Side-chain recognition between a minibinder and SecB

The target is the preprotein translocase subunit SecB from Ligilactobacillus: MAKGLALNFQGYQINHLRYDIDNVSSEVLNYGEKMSVGFSDVKTGVSADNSQAVFSCGVLVESKLANGKDGEVPFRKITFDYTGIFTVINAEEKEITKDDILALFDEGASYIATSYIKDIVKNISNLDYRMPLNVNVPQFPNGLK

The starting design is a 70-residue minibinder: SNISPEEFIKLLRKLIEIAKELLKDDEVVVFFDLDKDGNVTPVYAKKIKDVDEEDGAVDLDDDANKLLNQ

The two are predicted to dock like this:
Amino acid sequence: MAKGLALNFQGYQINHLRYDIDNVSSEVLNYGEKMSVGFSDVKTGVSADNSQAVFSCGVLVESKLANGKDGEVPFRKITFDYTGIFTVINAEEKEITKDDILALFDEGASYIATSYIKDIVKNISNLDYRMPLNVNVPQFPNGLK
Amino acid sequence: SNISPEEFIKLLRKLIEIAKELLKDDEVVVFFDLDKDGNVTPVYAKKIKDVDEEDGAVDLDDDANKLLNQ
């Protein structure tokens, strides 16, 4: 822990955004919607002069319509590359390493960076008048055992 | 058990590395299937090139449970 060392969130960028939605029958459209959330290429990085840091990942959200008895029908797919951008604050002007900065992603900066992914998915899925997709942090109330 | 976003990101990074080893590919996606309440069942991975295929998934449930119980 480096006292006075912090990351200040500047904003995010999205790239390569694609939103695909299938045509489905009116009957299938009344089914419940299930989600799968995929993540790829999770990276953290620090600029050469230690003035900026980034968190990035690929995001893939898929949904299917299902009524519990018949097969599942693919419905919506959202893909994009996400980059969260931070300014490094070194208030005590101490000598710091890139590893000192990267450790901050374990102390809260990853939460800030990832919190916007939920809003991005919700806003994109809401463009076509259907129920928005909500992607919370996945929950493991009973574990996977 | 509910986890913080920081704990989730640490889990995710580890699962990605495990997925790369199991799939023998550097370009992988780790999926979390969510029920109506946001609970995860199951966790799995595919190669990015195979994400639209019905086959090719590797099961990560045991790996995720091991990491969650550390």
């Amino acid at each position: 822990m480096a006292k006075g060392l912090a990351l200040n969130f500047q904003g995010y960028q999205i790239n390569h955004l694609r939103y695909d939605i299938d045509n489905v029958s009116s009957e299938v459209l009344n089914y419940g919607e299930k989600m799968s959330v995929g993540f790829s290429d999770v990276k953290t990085g620090v600029s050469a002069d230690n003035s900026q840091a980034v968190f990035s990942c690929g995001v893939l959200v898929e949904s299917k319509l299902a009524n519990g008895k018949d097969g599942e029908v693919p419905f919506r797919k959202i893909t994009f590359d996400y980059t969260g951008i931070f300014t490094v604050i070194n208030a005590e002007e101490k000598e710091i390493t890139k590893d000192d900065i990267l450790a901050l992603f374990d102390e809260g900066a990853s939460y800030i960076a990832t919190s916007y992914i939920k809003d991005i998915v919700k806003n994109i899925s809401n463009l076509d008048y259907r129920m928005p997709l909500n992607v919370n942090v996945p929950q493991f109330p009973n574990g996977l055992k | 058990s509910n986890i913080s976003p920081e704990e989730f990101i640490k889990l995710l990074r580890k699962l990605i590395e495990i997925a790369k080893e199991l799939l023998k590919d550097d370009e992988v996606v780790v999926f979390f299937d969510l029920d109506k309440d946001g609970n995860v069942t199951p966790v799995y991975a595919k190669k990015i090139k195979d994400v639209d295929e019905e086959d090719g998934a590797v099961d990560l449930d045991d790996d995720a449970n091991k990491l969650l119980n550390q």

The binder's first strand pairs with the target strand running from Met35 to Phe39. Its first helix covers target Phe39, Val42 and Phe55 and reaches the helix bearing Asp106 and Tyr111, while its loops and second helix meet the target's tail, from Val137 to Leu144. All structures and outcomes here are model predictions, and experiments might show something different.

The first design changes binder leucine 12 to alanine and aspartate 61 to asparagine. The leucine rests against target Phe39 and Val42, the aspartate against Leu144. The pair comes out behind in the prediction. Asn61 adds a hydrogen bond to the backbone of target Lys145, but Ala12 has no lasting partner, and the lost nonpolar contact may outweigh that bond.

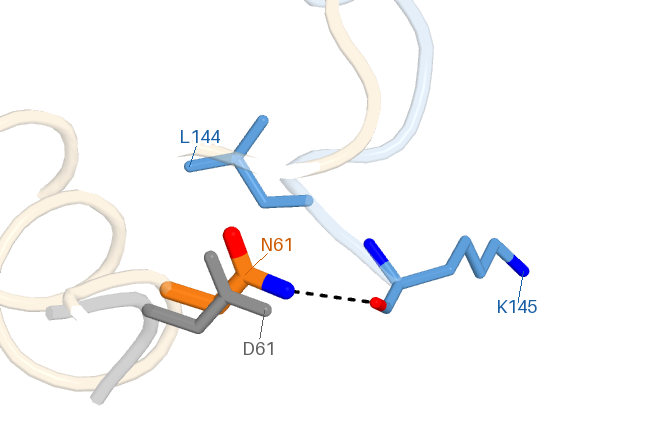
Aspartate 61 to asparagine near target Leu144 and Lys145, with the old side chain gray, the new one orange and target residues blue. These views use one predicted model apiece and draw its polar contacts as dashes; some don't hold up in repeat predictions, and the text doesn't count them.

In the first helix, glutamate 6 goes to glycine and arginine 13 to glutamine. They originally touch target Gly108 and Val42, respectively. Computed binding goes up, and this design becomes the parent sequence. Gly6 grazes target Asp106, Gln13 keeps Val42, and binder Lys10 gains a salt bridge to Asp106. Removing a negative charge near that aspartate may help, though neither substitution is tested alone.

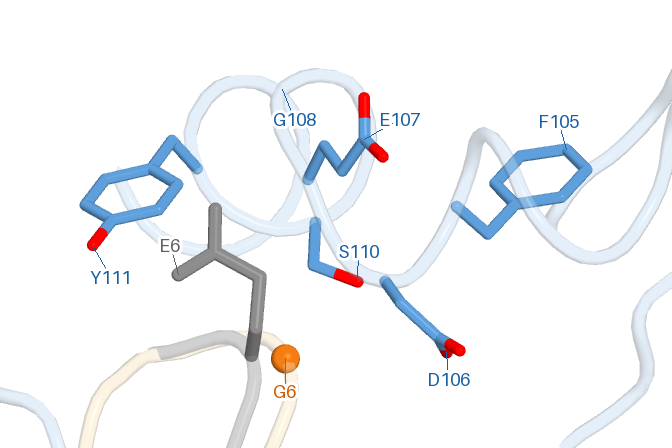
Glutamate 6 to glycine beside target Phe105, Asp106, Gly108 and Ser110.

Leucine 12 to alanine and aspartate 61 to asparagine return, now with alanine 64 to valine, at a second-helix position that only brushes target Leu144. The prediction is about level with the parent sequence. Ala12 again gives up target Phe39 and Val42, while Val64 reaches Phe140 and Leu144. The added packing may compensate, but the parent has also changed.

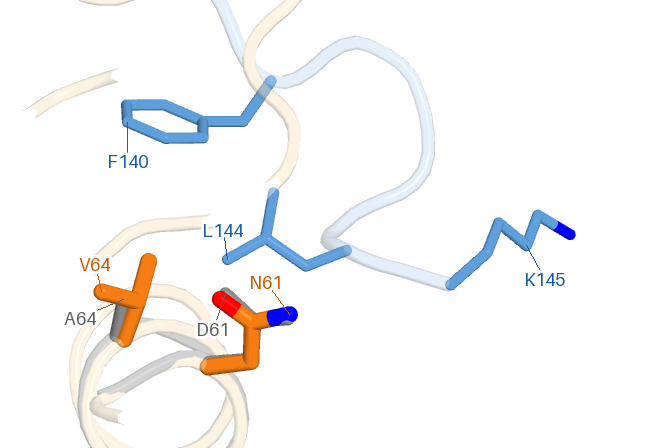
Aspartate 61 to asparagine and alanine 64 to valine near target Phe140 and Leu144.

Another design pairs valine 40 to alanine with aspartate 61 to asparagine. Both old residues touch target Leu144, and the valine, in a loop, also meets Pro138 and Phe140. Computed binding hardly moves. Ala40 retains Phe140 and a backbone hydrogen bond to target Gln139, suggesting that valine's extra bulk is dispensable.

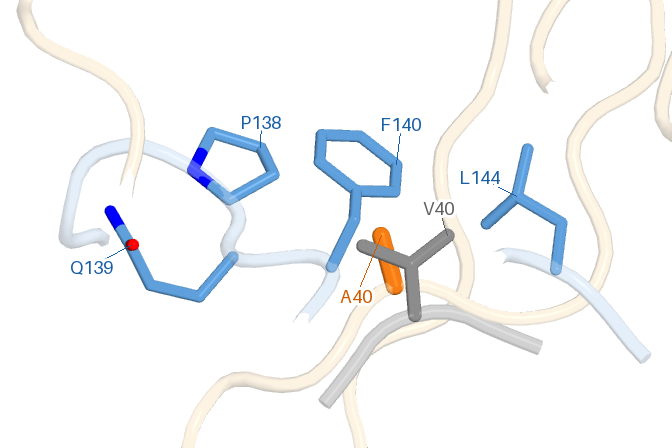
Valine 40 to alanine among target Pro138, Gln139, Phe140 and Leu144.

Asparagine 2 to histidine, at a loop position against target Gln139, is combined with leucine 12 to alanine and valine 40 to alanine. No clear gain or loss is predicted. His2 hydrogen-bonds to Gln139, while both alanines shed contacts. Either the new bond offsets the trimming, or the trimming costs little in this parent.

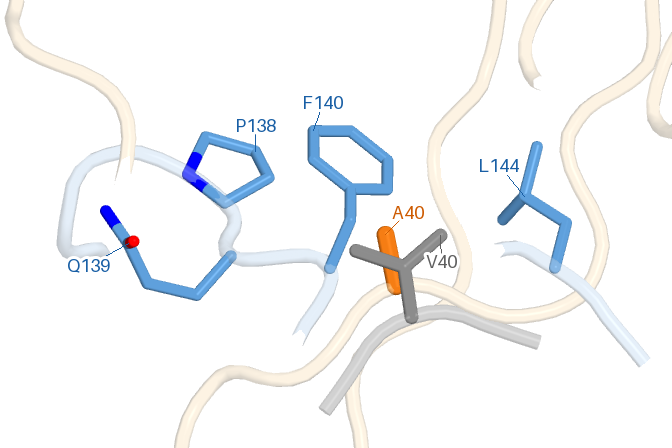
Valine 40 to alanine beside target Gln139 and Phe140.

Next come glutamine 13 to methionine and isoleucine 48 to alanine. The glutamine lies on target Val42, and the loop isoleucine skims Ser40. The design is computed to be roughly neutral. Met13 keeps the valine contact and Ala48 has no regular partner, so the exchange seems to alter little that matters.

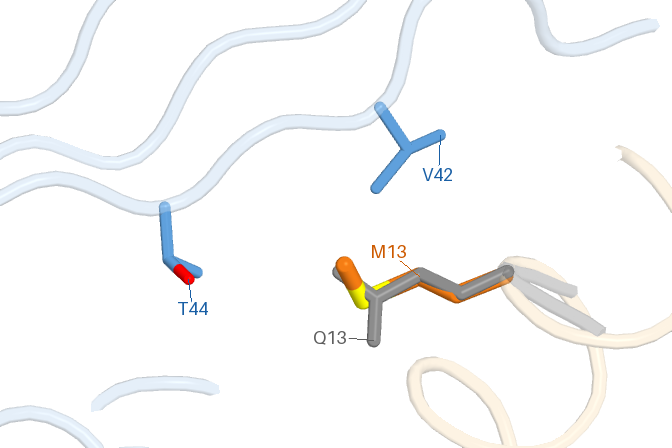
Glutamine 13 to methionine near target Val42 and Thr44.

Glutamine 13 to phenylalanine, again over target Val42, accompanies asparagine 65 to histidine. The asparagine, in the second helix, touches target Leu144 and hydrogen-bonds to its backbone. A large predicted loss follows. Phe13 extends to target Lys43, but His65 lets go of the tail. Histidine may be unable to reproduce the amide's bonding geometry, although the phenylalanine could share the blame.

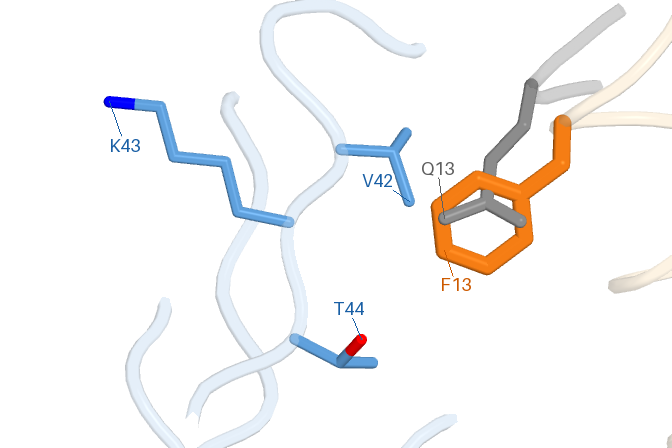
Glutamine 13 to phenylalanine near target Val42, Lys43 and Thr44.

The next design changes phenylalanine 32 to arginine, aspartate 61 to glutamine and alanine 64 to isoleucine. The phenylalanine projects from the paired strand among target Phe39, Pro138 and Phe140, and the others lie by Leu144. By the model, it is far less likely to bind. No reliable arrangement of the complex emerges, so new contacts cannot be read. A charge forced into a nonpolar cluster is a plausible cause.

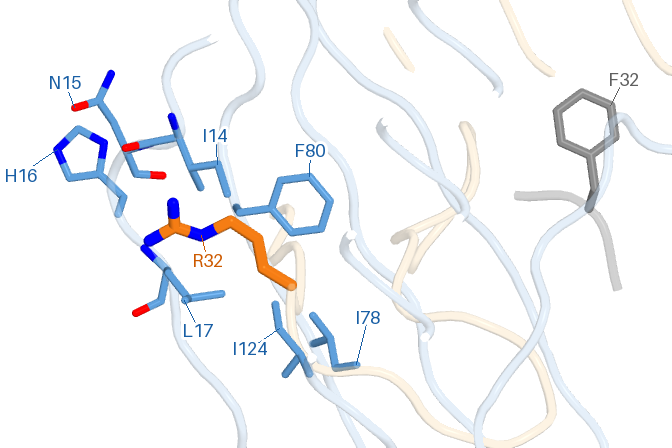
Phenylalanine 32 to arginine, overlaid on the parent's pose, with target Ile14, Leu17, Ile78 and Phe80.

Along the same strand, phenylalanine 31 goes to tyrosine and phenylalanine 32 to isoleucine. The former covers target Gly38 and Leu60, while the latter fills the nonpolar cluster. Computed binding goes down. Tyr31 adds a hydrogen bond to target Glu62, but Ile32 keeps only its backbone bond to Val37. A shorter, branched side chain probably cannot span the space that the ring fills.

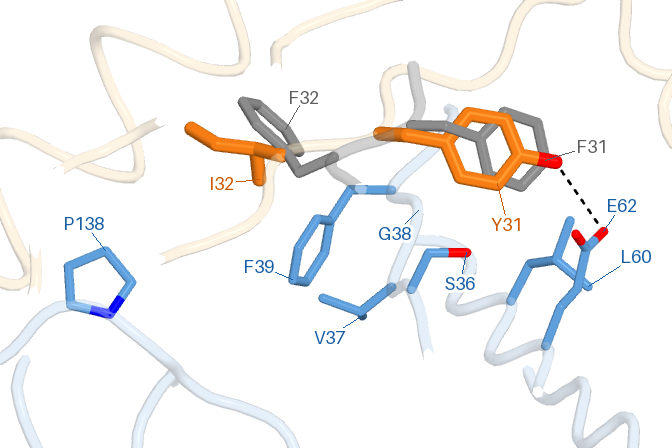
Phenylalanine 31 to tyrosine and phenylalanine 32 to isoleucine near target Phe39, Leu60 and Glu62.

Lysine 10 to glycine is tried with leucine 34 to phenylalanine. The lysine pairs with target Asp106, and the leucine sits against Val37 and Pro138. The combination is computed to be unfavorable. Phe34 preserves the leucine's contacts, whereas Gly10 loses the salt bridge and may loosen the helix, making it the likelier cause.

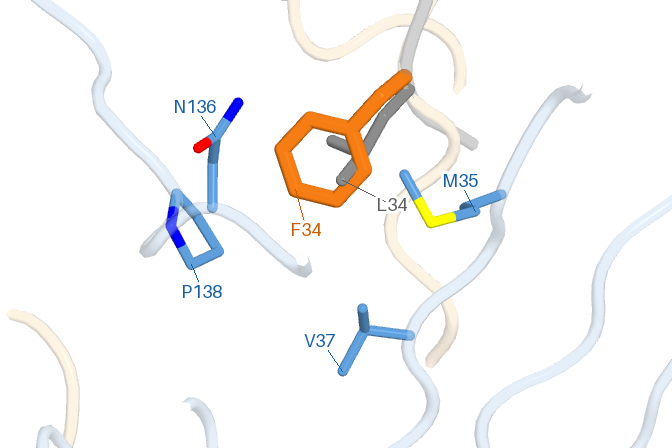
Leucine 34 to phenylalanine near target Met35, Val37 and Pro138.

Proline 5 to tyrosine, lysine 10 to alanine and aspartate 55 to glutamate arrive together. The proline nestles among target Ser110, Tyr111, Thr114 and Val137, the lysine bridges to Asp106, and the aspartate has no consistent partner. This design comes out far behind in the prediction. Tyr5 retains only Tyr111, and neither Ala10 nor Glu55 engages the target. The first helix appears to lose both close fit and charge pairing.

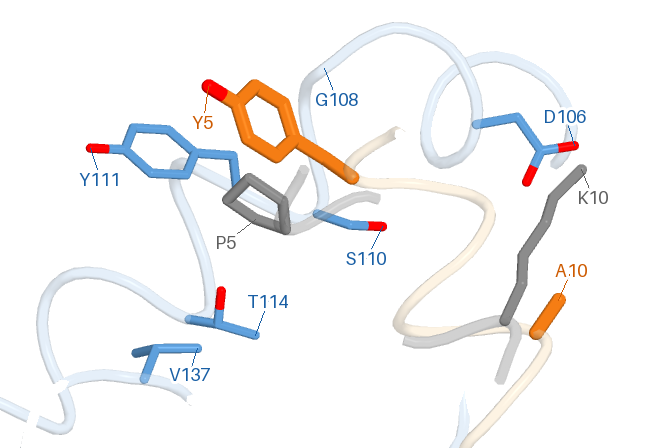
Proline 5 to tyrosine and lysine 10 to alanine near target Asp106, Tyr111 and Val137.

Lysine 24 to glycine, valine 40 to alanine and isoleucine 48 to alanine all shorten loop residues. Only the valine, on the target's tail, makes substantial contact. Computed binding stays about the same. Ala40 still holds target Gln139 and Phe140, and the other positions presumably have little to lose.

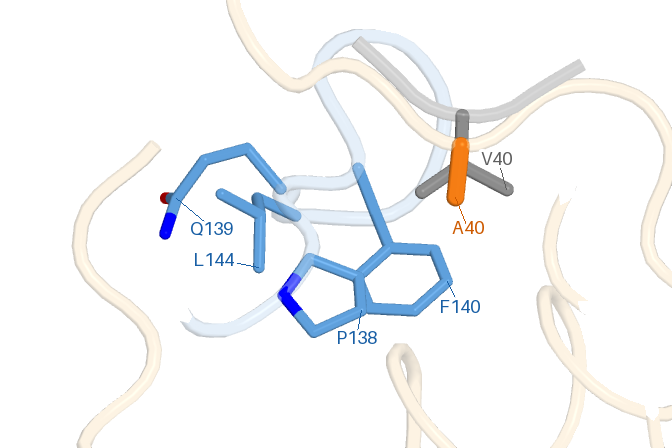
Valine 40 to alanine facing target Pro138, Phe140 and Leu144.

Lysine 10 to proline and asparagine 65 to phenylalanine replace the polar partners of target Asp106 and Leu144. The result is a predicted loss. Pro10 touches the aspartate without a salt bridge, and Phe65 merely grazes the leucine, with no hydrogen bond. Nonpolar contact seems a poor replacement for these interactions, and proline may also distort the helix.

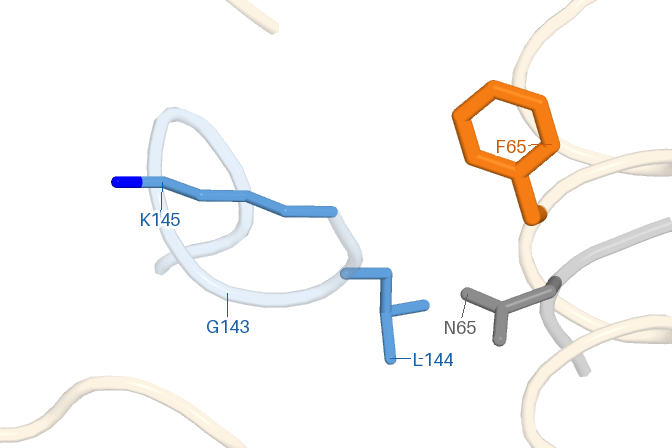
Asparagine 65 to phenylalanine beside target Gly143, Leu144 and Lys145.

A further design takes phenylalanine 31 to leucine, leucine 34 to alanine and leucine 68 to alanine. Their target partners are, in order, Gly38 and Leu60, Val37 and Pro138, and Phe140. The model finds it less likely to bind. Ala68 still touches Phe140, but Leu31 falls short of Leu60 and Ala34 keeps only its backbone bond to target Met35. Thinner packing along the strand is the likely cost.

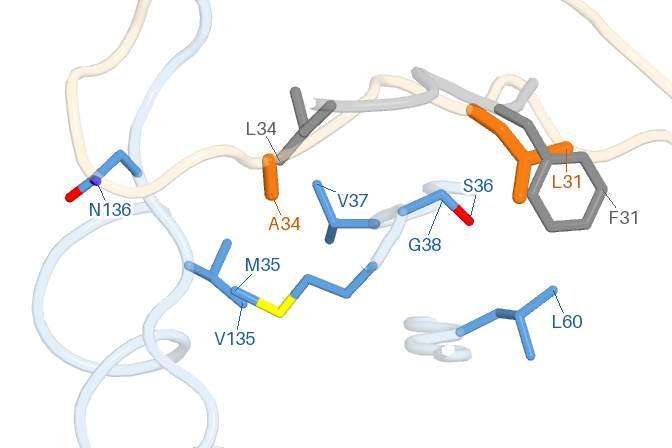
Phenylalanine 31 to leucine and leucine 34 to alanine near target Met35, Val37, Gly38 and Leu60.

Proline 5 to glycine joins phenylalanine 31 to tryptophan and leucine 34 to alanine, altering residues that meet the target around Tyr111, Leu60 and Val37. The prediction puts this design behind. The binder shifts, with Trp31 and Ala34 touching more of the target and Gly5 making only glancing contact. Losing the proline's fit may outweigh the additions, though the shift obscures the cause.

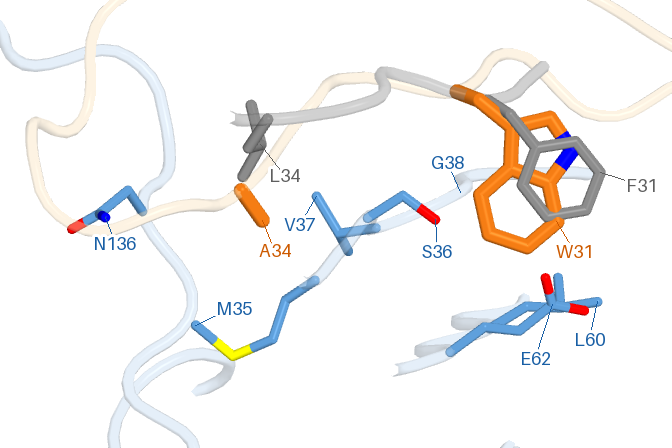
Phenylalanine 31 to tryptophan and leucine 34 to alanine near target Val37, Leu60, Glu62 and Asn136.

Valine 40 to alanine and aspartate 61 to asparagine, both at the target's tail, are now combined with proline 42 to valine. This proline, in the binder's second strand, has no persistent target contact. There is a predicted gain, and all three substitutions pass into the parent sequence. Ala40 keeps target Gln139 and Phe140, Asn61 keeps Leu144, and binder Val42 lightly touches that leucine. Since the other two were neutral as a pair, the new valine appears to make the difference in this setting. Its faint contact explains little, but valine generally suits a strand better than proline.

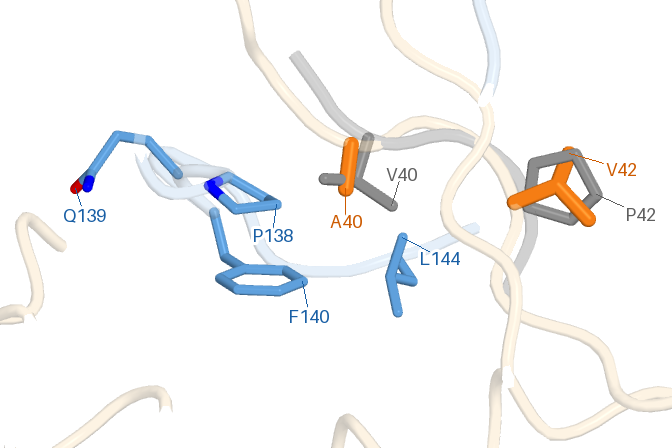
Valine 40 to alanine and proline 42 to valine near target Gln139, Phe140 and Leu144.

On this parent, asparagine 2 goes to aspartate, leucine 12 to histidine and asparagine 65 to histidine. Asn2 skims target Gln139, Leu12 covers Phe39 and Val42, and Asn65 bonds to Leu144. Computed binding drops sharply. The binder sits differently, with Asp2 near target Thr44 and Leu102, His12 retaining only Val42, and His65 disengaged. A polar ring on a nonpolar patch and a lost bond to the tail may both contribute.

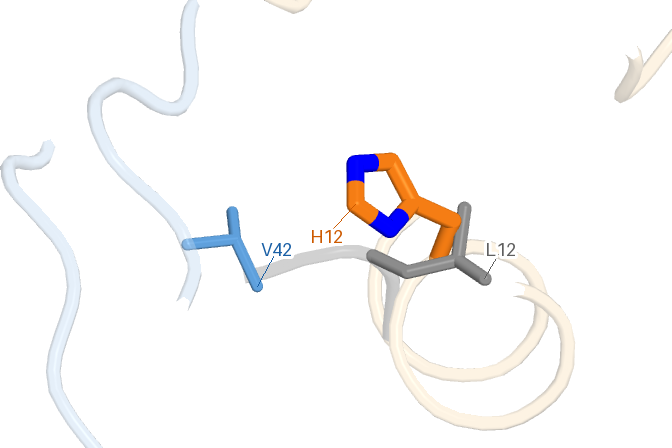
Leucine 12 to histidine beside target Val42, with the parent overlaid on the variant's pose.

Isoleucine 16 to leucine, valine 30 to glutamate and tyrosine 44 to phenylalanine come next. The isoleucine contacts target Ser40 and Val42, the valine pairs its backbone with Phe39, and the tyrosine brushes Ser36 and Glu62. The set is computed to be strongly unfavorable, and the model cannot place the binder with any certainty. Glutamate, a charge within the paired strand, is the most drastic change and thus the main suspect.

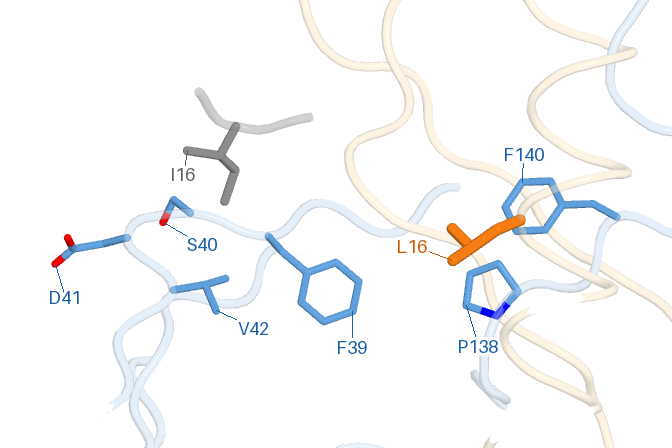
Isoleucine 16 to leucine, overlaid on the parent's pose, near target Phe39, Ser40 and Val42.

Alanine 40 to valine is paired with asparagine 61 to threonine. The alanine holds target Gln139 and Phe140, and the asparagine lies against Leu144. The design comes out behind in the prediction. Val40 now touches only Leu144, without the backbone bond to Gln139, and Thr61 loses contact. Valine made that bond in earlier parents, so the fault probably lies with threonine or with the combination of neighbors.

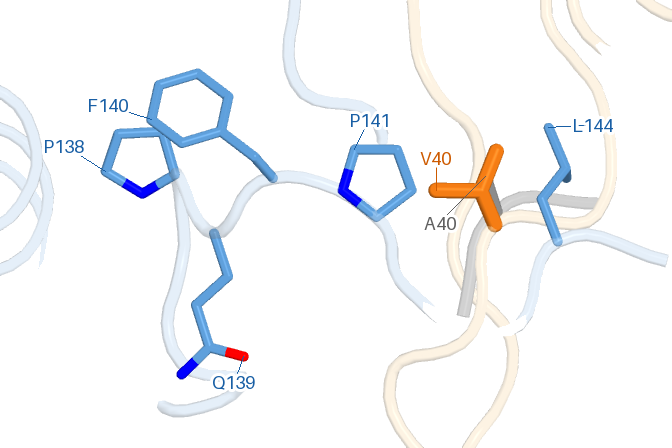
Alanine 40 to valine among target Pro138, Gln139, Phe140 and Leu144.

The best design in the prediction carries glutamate 6 to glycine, arginine 13 to glutamine, valine 40 to alanine, proline 42 to valine and aspartate 61 to asparagine: SNISPGEFIKLLQKLIEIAKELLKDDEVVVFFDLDKDGNATVVYAKKIKDVDEEDGAVDLNDDANKLLNQ

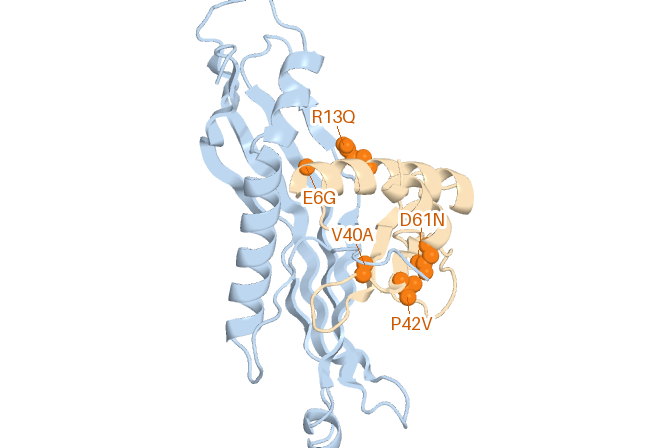
The final complex, with the target pale blue, the binder pale orange and side chains that differ from the start as orange spheres.

Against this target, the predictions favor a binder strand paired with target Met35 to Phe39 and backed by large nonpolar side chains: Phe31 over target Leu60, Phe32 among Phe39, Pro138 and Phe140, and Leu34 beside Pro138. In the first helix they favor compact Pro5 against target Tyr111 and positive Lys10 opposite Asp106, together with Gly6 and Gln13. Binder Leu12 covers a nonpolar patch, though some combinations tolerate alanine there.

At the target's tail, the predictions favor a backbone bond from binder position 40, for which alanine suffices, a strand-friendly valine at 42, and asparagines at 61 and 65, the latter bonding to the backbone of target Leu144. Binder positions 24 and 48 tolerate trimming. Although the evidence comes from combined substitutions, the predictions argue against charges at 30 or 32, loss of the ring at 32, rings at 65, and replacement of Pro5 or Lys10.